The binder covers a patch of the target where greasy helix and polar loop lie side by side. One target helix offers P34, I35, F37 and I38, with K39 and Q42 at its edge. The loop from L59 to I64 runs alongside, a second helix adds T67, R70, A71 and S74, and H86 and S88 sit at the margin. The target is a bacterial orotidine 5'-phosphate decarboxylase, an enzyme of pyrimidine synthesis. Every structure and every binding outcome described here is calculated; none has been measured.

Target sequence: MKKIIVALDVKTEKQALDLTSDLSPWVDIFKVGPILFIKSGQTLVKEIKKMGKEVFLDLKFHDIPATVQRAVESAAELGVYSLTIHSSGGREMIEAAASVNNRPKIWAVTVLTSQLTDPQEVIKRAKLARESGADGVIASPLEIKAIKEACGYDFTVVTPGIRPAAGNDDQKRIASASVAVGDGADYIVVGRPIIEAKDPRAVAKQMSEEIAAASGTI

Starting binder, 65 residues: QDLDEDDVRMIRSFARLALEAGKIDKATADSFFRRIDEAEDEEQLYRVYNRIMFAAQGLDYDDDQ

Modelled complex:
């Protein structure tokens, strides 16, 4: 499984499917978020699966344990590869999600906001998620090493794209993704740097190849 | 800690999108808008968000008690 995940942050199902087809040589997993899920729902997931590709369903489930369990059951029936839950929902919620038979991989989000977060709180929530049966966490590049040390190297770390530097920084972003993989990230999520590139295929190819080279350094 | 106003706007926009896409009716959307306005913390707010996602897919969802 290639470590790059492409976020399908586009407006329509047709755009998402065209992008999935175009990037398929270099990308195995595509992220579907709330907007496309509302608009196209289960149909988009099924069509991506028909192309032989995997779906990361990024809806960040956060509800009472029974409701999250039913959401995970529905996602399992769709055959998604992975999904997100929010770790602040607590041990019982995460355990209910993890109890589902034939379930997707469960990746916990450690924070709900875009504001600065106490690094100790992130580690605490990552440990809780692992202890409660989650397969991994979503974490910034700065948190990768600390989470791997605290939770073990078999605990998955999924890293969204690094905050962009100013200017035309495709090469800096590729290098930053390679650094994150070298630090232990299992997956890198990339959206606009690929989707909005002049040549999305060329960028996806280059990033995938650099990430694959970096993952060989353990 | 105060709610993130960007998250509130985003979650309102999801309820609005679900209504515009015909996935929920107006009564359901108005209930979500009211629950968003009544949310006291991020956990309550994100529970409304999750209910919007389930409702948009036609999944039965227990109402909050």
């Amino acid at each position: 499984m290639k470590k790059i995940i492409v976020a399908l942050d586009v407006k329509t199902e047709k755009q998402a499917l065209d992008l999935t087809s175009d990037l398929s040589p270099w990308v195995d997993i595509f992220k579907v978020g709330p907007i496309l899920f509302i608009k196209s729902g289960q149909t988009l997931v099924k069509e991506i699966k028909k192309m032989g590709k995997e779906v990361f369903l990024d809806l960040k489930f956060h509800d009472i344990p029974a409701t999250v369990q039913r959401a995970v059951e529905s996602a399992a029936e769709l055959g998604v590869y992975s999904l997100t839950i929010h770790s602040s929902g607590g041990r019982e919620m995460i355990e209910a999600a993890a109890s589902v038979n034939n379930r997707p991989k469960i990746w916990a989000v450690t924070v709900l906001t875009s504001q600065l977060t106490d690094p100790q709180e992130v580690i605490k929530r990552a440990k809780l998620a692992r202890e409660s049966g989650a397969d991994g966490v979503i974490a910034s590049p700065l948190e990768i090493k600390a989470i791997k040390e605290a939770c073990g190297y078999d605990f998955t770390v999924v890293t969204p794209g690094i905050r962009p530097a100013a200017g035309n920084d495709d090469q800096k972003r590729i290098a930053s993704a390679s650094v994150a993989v070298g630090d232990g990230a299992d997956y890198i999520v990339v959206g606009r740097p690929i989707i909005e590139a002049k040549d999305p295929r060329a960028v996806a190819k280059q990033m995938s190849e650099e990430i694959a080279a970096a993952s060989g350094t353990i | 800690q105060d709610l993130d106003e960007d998250d509130v706007r985003m979650i309102r926009s999801f309820a609005r999108l679900a209504l515009e896409a015909g996935k929920i009716d107006k009564a359901t959307a108005d209930s979500f808008f009211r629950r968003i306005d009544e949310a006291e913390d991020e956990e309550q707010l994100y529970r409304v968000y999750n209910r919007i996602m389930f409702a948009a897919q036609g999944l039965d969802y227990d109402d909050d008690q």

In the starting design, F14 and L17 on the binder's first helix pack against the target's I35 and I38, F14 also reaching P34 and L17 reaching K39. The third helix supplies most of the rest. Y49 and N50 hydrogen-bond to the backbone of L59 and H62, Q57 does the same at F37, M53 packs on P34 and I38, and F54 lies over F61, T67 and A71. In the loop that follows, Y61 bonds to D63.

Trial 1 introduces Y49H/N50T/Q57N on the third helix. With these changes, the predicted affinity of the binder for the target rises, and all three are carried forward. H49 keeps its packing on P34 and its bond to the L59 backbone but no longer packs on L59. T50 keeps the bond to the H62 backbone, while N57 retains only packing on F37. Elsewhere, the binder's Y46 now packs on H62 and H86, and Y61 loses its bond to D63. Smaller polar side chains may simply fit this stretch of loop more easily, though the contacts do not settle it.

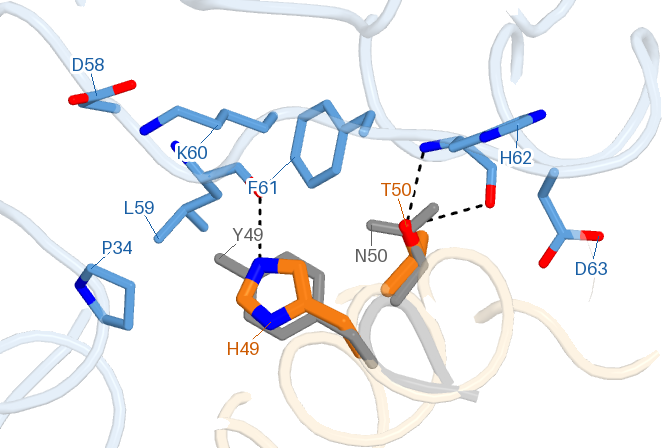
Y49H and N50T beside target residues P34, L59 and H62, with old side chains gray, new ones orange and the target blue. Each close-up shows one of several predicted models, with close polar atoms joined by dashes; the discussion ignores those that don't recur across predictions.

Trial 2 tests L17D/F54Q/N57F. According to the prediction, this variant binds the target far worse than the working design, which stays unchanged. The model gives no trustworthy placement for the new side chains, so only the old contacts can be read: L17 on I35, I38 and K39, F54 on T67 and A71, and N57 on F37. A likely factor is L17D, which sets a charged group against the nonpolar I35 and I38.

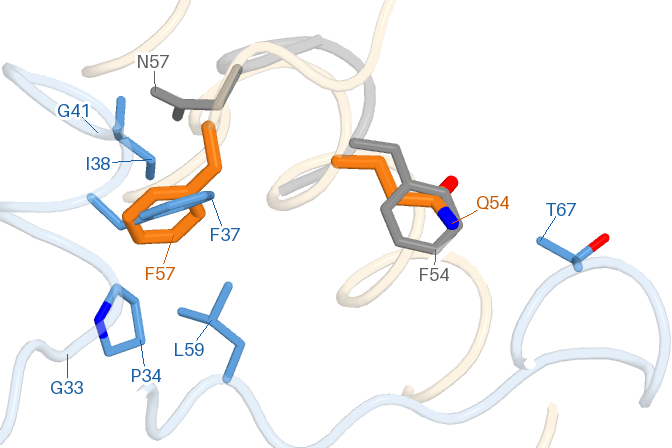
N57F and F54Q laid onto the earlier design's pose, near target residues F37, I38 and T67.

Trial 3 combines Y46E, on the third helix, with D64N, near the end of the chain. The variant is predicted to bind the target more tightly than the working design, and it becomes the new one. Y46 packs on H62 and H86; E46 keeps both contacts and adds hydrogen bonds to H62 and S88. An acidic side chain plausibly suits this polar corner better than a tyrosine ring. Residue 64 has no steady contact before or after.

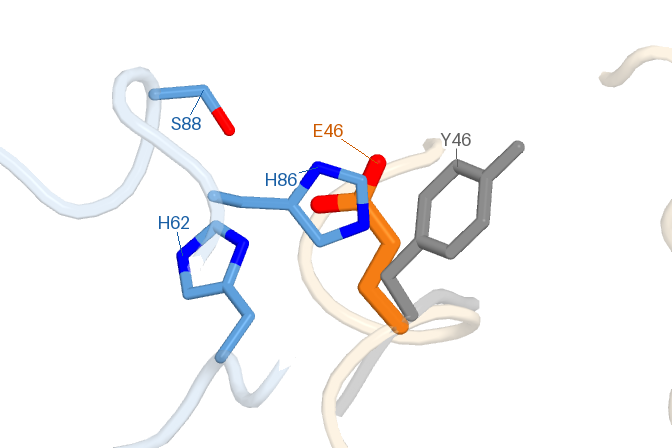
Y46E facing target residues H62, H86 and S88.

Trial 4 brings in A21Y/M53V/L59V. Computed against the working design, the combination is strongly negative for binding and is dropped. Y21 gains packing on the target's K39. V53 touches F37 and L59 but gives up P34 and I38, and V59 loses the light contacts that L59 makes with F37, Q42 and S74. H49 also loses its contacts with P34 and L59. Valine's shorter reach may contribute at position 59, but the three changes cannot be separated.

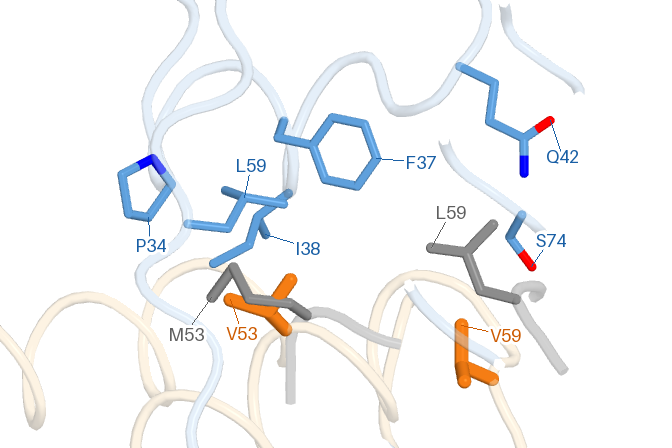
M53V and L59V near target residues F37, I38, L59 and S74.

Trial 5 pairs L59R with D60E, both in the loop after the third helix. The changes make the binder bind the target worse, by prediction, and neither is kept. R59 packs on S74 but no longer brushes F37 or Q42, and F54 loses its packing on F61. E60 grazes R70 just as D60 does. Replacing a nonpolar side chain with a charged one is a plausible cost at position 59.

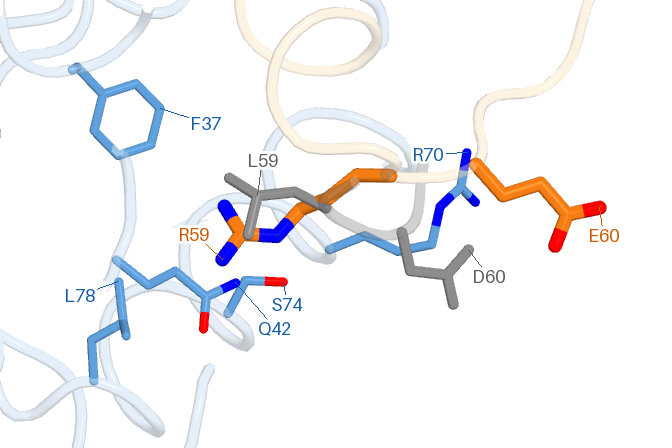
L59R and D60E near target residues F37, Q42, R70 and S74.

Trial 6 makes R47Y on the third helix and D60S in the loop. With both introduced, the predicted affinity for the target holds about steady, and the working design is left as it was. R47 forms a salt bridge with D63; Y47 instead packs on H62, D63 and I64. E46 loses its bond to S88, F54 again loses F61, and S60 still only grazes R70. The broad aromatic contact may roughly repay the lost charge pairing.

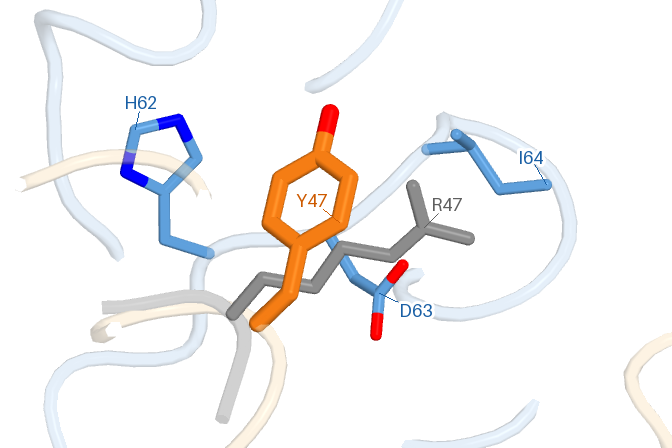
R47Y against target residues H62, D63 and I64.

Trial 7 combines F54Y with D60E. According to the prediction, this variant binds the target far worse than the working design, and it is not adopted. The listed contacts hardly move: Y54 packs on F61, T67 and A71 as F54 does, E60 still grazes R70, and T50 even gains packing on H62. Contacts therefore do not explain the drop. One possibility is that tyrosine's added hydroxyl is poorly accommodated in a largely nonpolar spot.

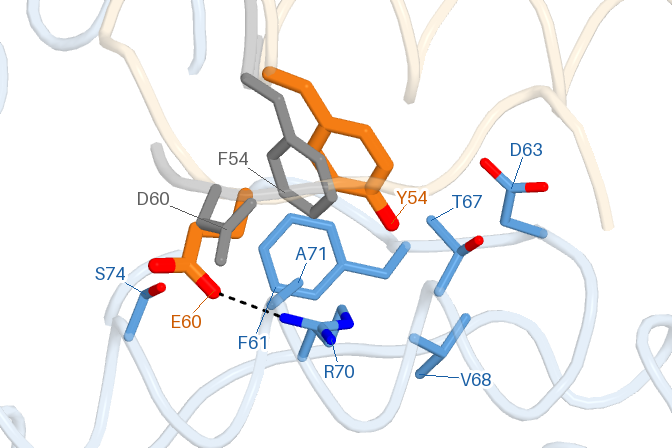
F54Y and D60E near target residues F61, T67, R70 and A71.

Trial 8 changes two third-helix residues, E46Q and I52F. The variant is predicted to bind the target much less tightly than the working design, which stands. No dependable pose is available for either new side chain. In the working design, E46 bonds to H62 and S88 and packs on H62 and H86, while I52 only grazes I38. Glutamine is nearly the same size as glutamate but uncharged, so the lost negative charge may matter beside H62; the bulkier F52 may equally be at fault.

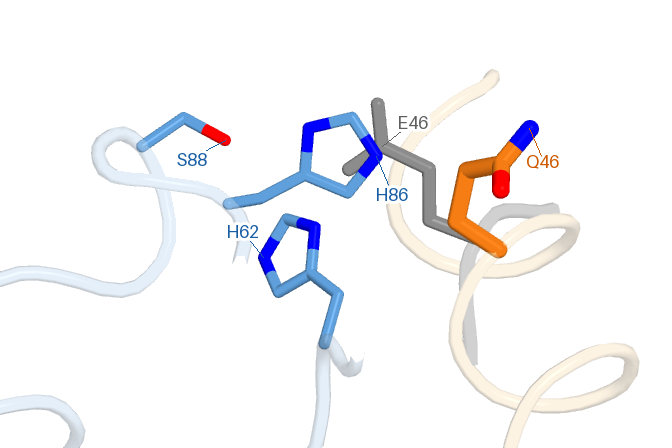
E46Q near target residues H62, H86 and S88.

Trial 9 introduces H49V/R51Y/D60W. Computed against the working design, the outcome is strongly negative for binding, and all three are discarded. Their modelled positions cannot be relied on. What they replace is clearer: H49 packs on P34 and bonds to the L59 backbone, R51 forms a salt bridge with D63, and D60 grazes R70. Tyrosine carries no positive charge to pair with D63, a likely though unproven part of the loss.

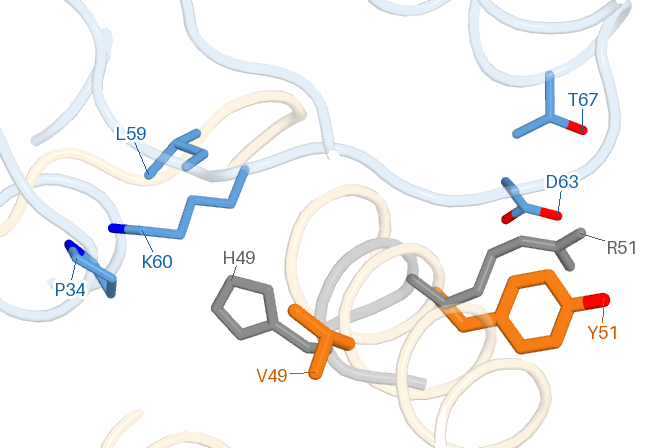
H49V and R51Y laid onto the earlier design's pose, near target residues P34, L59 and D63.

Trial 10 makes E46Y/T50N/N57Q, the first two restoring starting residues. The changes make the binder bind the target worse, by prediction, and the working design stays. Y46 keeps its packing on H62 and H86 but loses the bonds to H62 and S88. N50 packs on H62 without the backbone bond that T50 makes there. Q57 gains contact, bonding to the backbone of both F37 and Q42 and packing on F37 and G41. The polar bonds lost at 46 and 50 may outweigh that gain.

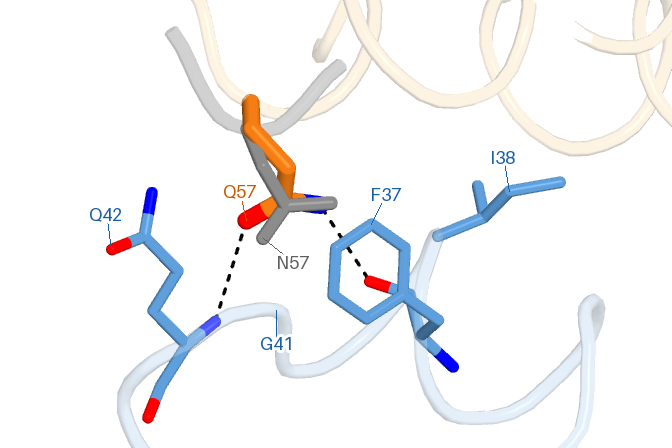
N57Q near target residues F37, G41 and Q42.

Trial 11 places tyrosine at two packing positions, L17Y and M53Y. With them introduced, the predicted affinity for the target falls sharply, and both are rejected. L17 packs on I35, I38 and K39, and M53 on P34, I38 and L59; neither tyrosine has a pose worth trusting. Large rings with a polar hydroxyl may fit this greasy surface poorly, though the pair is not resolved.

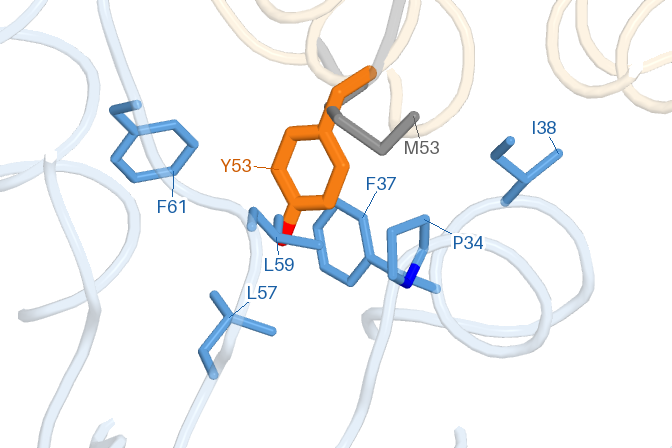
M53Y laid onto the earlier design's pose, near target residues P34, I38 and L59.

Trial 12 tests T28I/H49Y/M53V. According to the prediction, this variant binds the target worse than the working design, so nothing is carried forward. Y49 adds packing on L59 to the contacts H49 already makes. V53 packs on F37 and I38 but loses P34 and L59, and E46 loses its bond to S88. Residue 28, on the second helix, has no steady contact either way. The weakened polar contact at E46 may contribute, but the cause stays open.

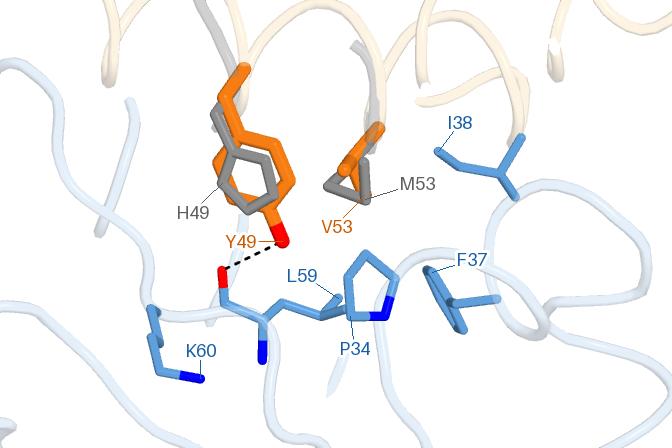
M53V and H49Y near target residues P34, F37, I38 and L59.

Trial 13 pairs H49Q with A56I. The variant is predicted to bind the target less tightly than the working design, and it is set aside. Q49 keeps the bond to the L59 backbone but loses packing on P34. I56 packs on F37 as well as I38, K23 gains a bond to the I38 backbone, and F54 trades F61 for R70. Added contact brings no predicted benefit here, and the contact changes do not show why.

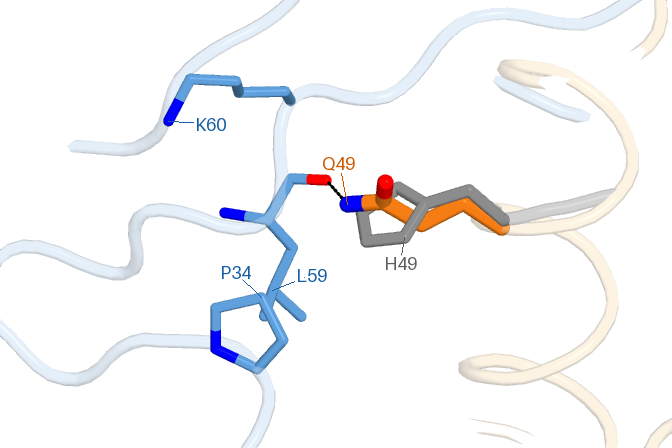
H49Q near target residues P34 and L59.

Trial 14 introduces F14L/L17F/R47N. Computed against the working design, it is strongly negative for binding and is not kept. L14 and F17 hold every contact of the residues they replace. N47 exchanges the salt bridge with D63 for a bond to the H62 backbone, K23 gains packing on I38, and H49 loses P34. Since R47Y also gives up that salt bridge at little predicted cost, its loss alone seems an unlikely explanation. Altered bulk on the first helix is another candidate.

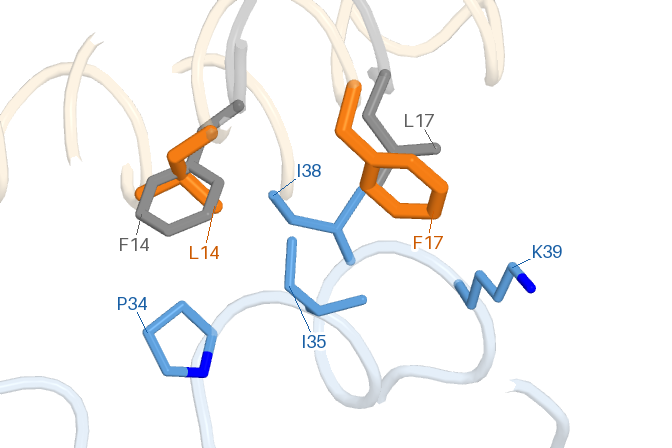
L17F and F14L near target residues P34, I35, I38 and K39.

Trial 15 makes L17H on the first helix and Y61W in the loop. The changes make the binder bind the target far worse, by prediction, and the working design is unchanged. H17 keeps only I35, losing I38 and K39, while W61 packs on T67, which Y61 merely grazes. The more polar histidine is probably a poor replacement for leucine against this nonpolar surface.

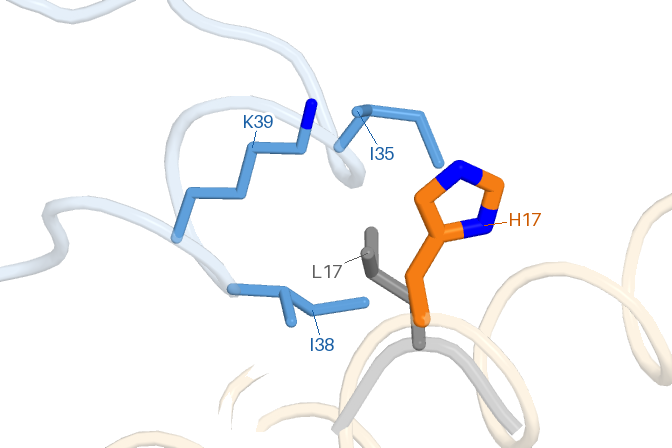
L17H near target residues I35, I38 and K39.

Trial 16 combines F14V/E46D/R47D. With these introduced, the predicted affinity for the target falls sharply, and none is retained. The new side chains have no reliable pose. F14 packs on P34, I35 and I38, E46 bonds to H62 and S88, and R47 pairs with D63. R47D puts a negative charge where a positive one faces D63, so repulsion is a reasonable suspect, though not an isolated one.

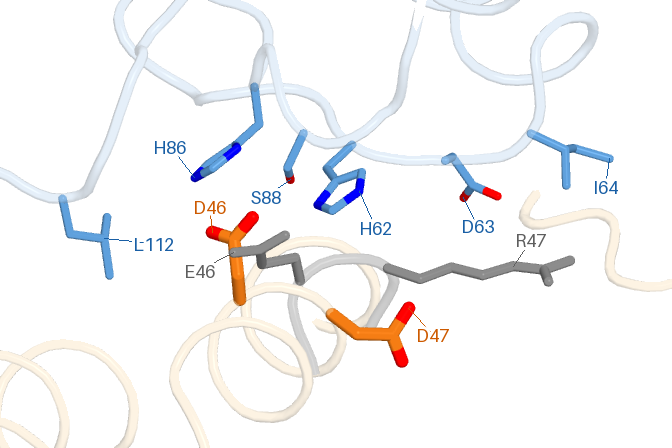
E46D and R47D near target residues H62, D63, H86 and S88.

Trial 17 introduces M53V/F54L/D60P. According to the prediction, this variant binds the target far better than the working design, and all three changes are carried forward. V53 gives up P34 but packs on F37, I38 and L59. L54 only grazes F61, T67 and A71, where F54 packs firmly, and P60 lightly touches T67 and R70. H49 loses P34. The contacts, if anything lighter, do not explain so large a gain; compact nonpolar side chains at 53 and 54 may fit together better.

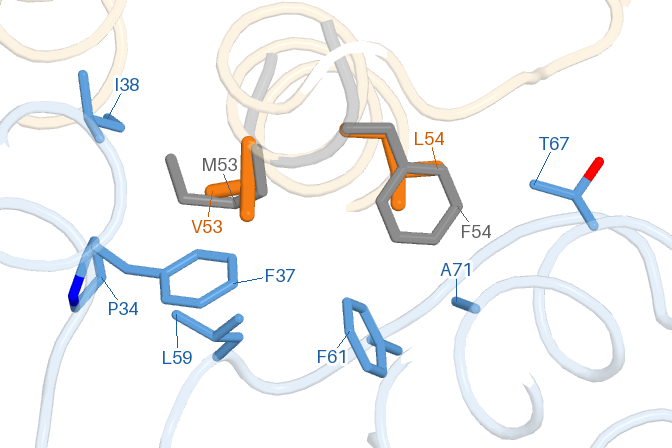
M53V and F54L near target residues F37, I38, L59, F61 and T67.

Trial 18 adds F14Y/L17F/N57F. The variant is predicted to bind the target far less tightly than the working design, which remains in place. Y14 and F17 both lose I38, as does V53. F57 packs on F37 and Q42 but cannot make the side-chain bond that N57 makes to the F37 backbone. That missing polar contact is one plausible cost among several.

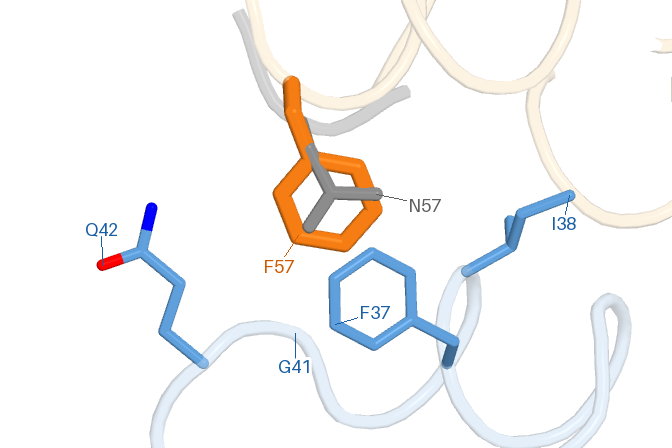
N57F near target residues F37, G41 and Q42.

The overall best is the trial 17 variant, predicted to bind far better than the starting design. It carries Y46E, Y49H, N50T, M53V, F54L, Q57N, D60P and D64N.

Final design: QDLDEDDVRMIRSFARLALEAGKIDKATADSFFRRIDEAEDEEQLERVHTRIVLAANGLPYDDNQ

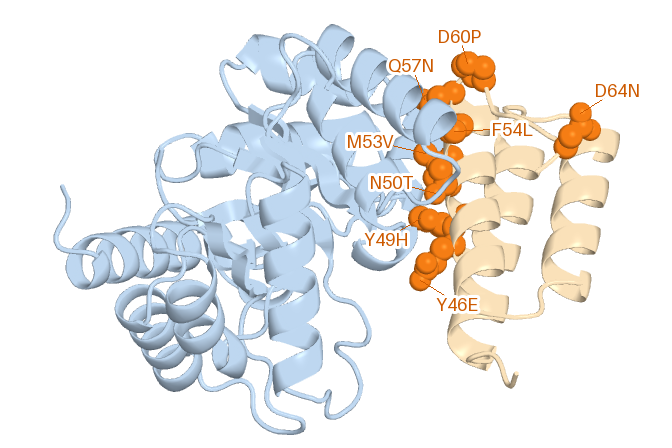
The whole final complex, target pale blue and binder pale orange, with the side chains that differ from the start shown as orange spheres.

For this target, the predictions favor a nonpolar first helix, with F14 and L17 set against P34, I35 and I38. Every combination that alters L17 fares far worse, whether it brings in a charge, a polar ring or a larger aromatic, though none tests that position alone. F14 also appears best left as it is, with the same reservation.

On the third helix, they favor an acidic E46 beside H62, H86 and S88; tyrosine, glutamine and aspartate there all appear in weaker combinations. T50 and N57 suit the exposed backbone of H62 and F37 with small polar side chains. R51 offers a positive charge to D63. Position 47 tolerates arginine or tyrosine, but a negative charge there looks risky.

Positions 53 and 54 favor compact nonpolar side chains, with a caution: M53V appears in two weaker combinations before the strong one, so its value seems to depend on its partners. Polar replacements for F54 fare badly, while leucine belongs to the best design. In the loop, L59 is best kept nonpolar and full-sized, and P60 is promising but never tested alone. Above all, the predictions advise against charge on the greasy helix surface, and against counting extra contacts as a sure gain.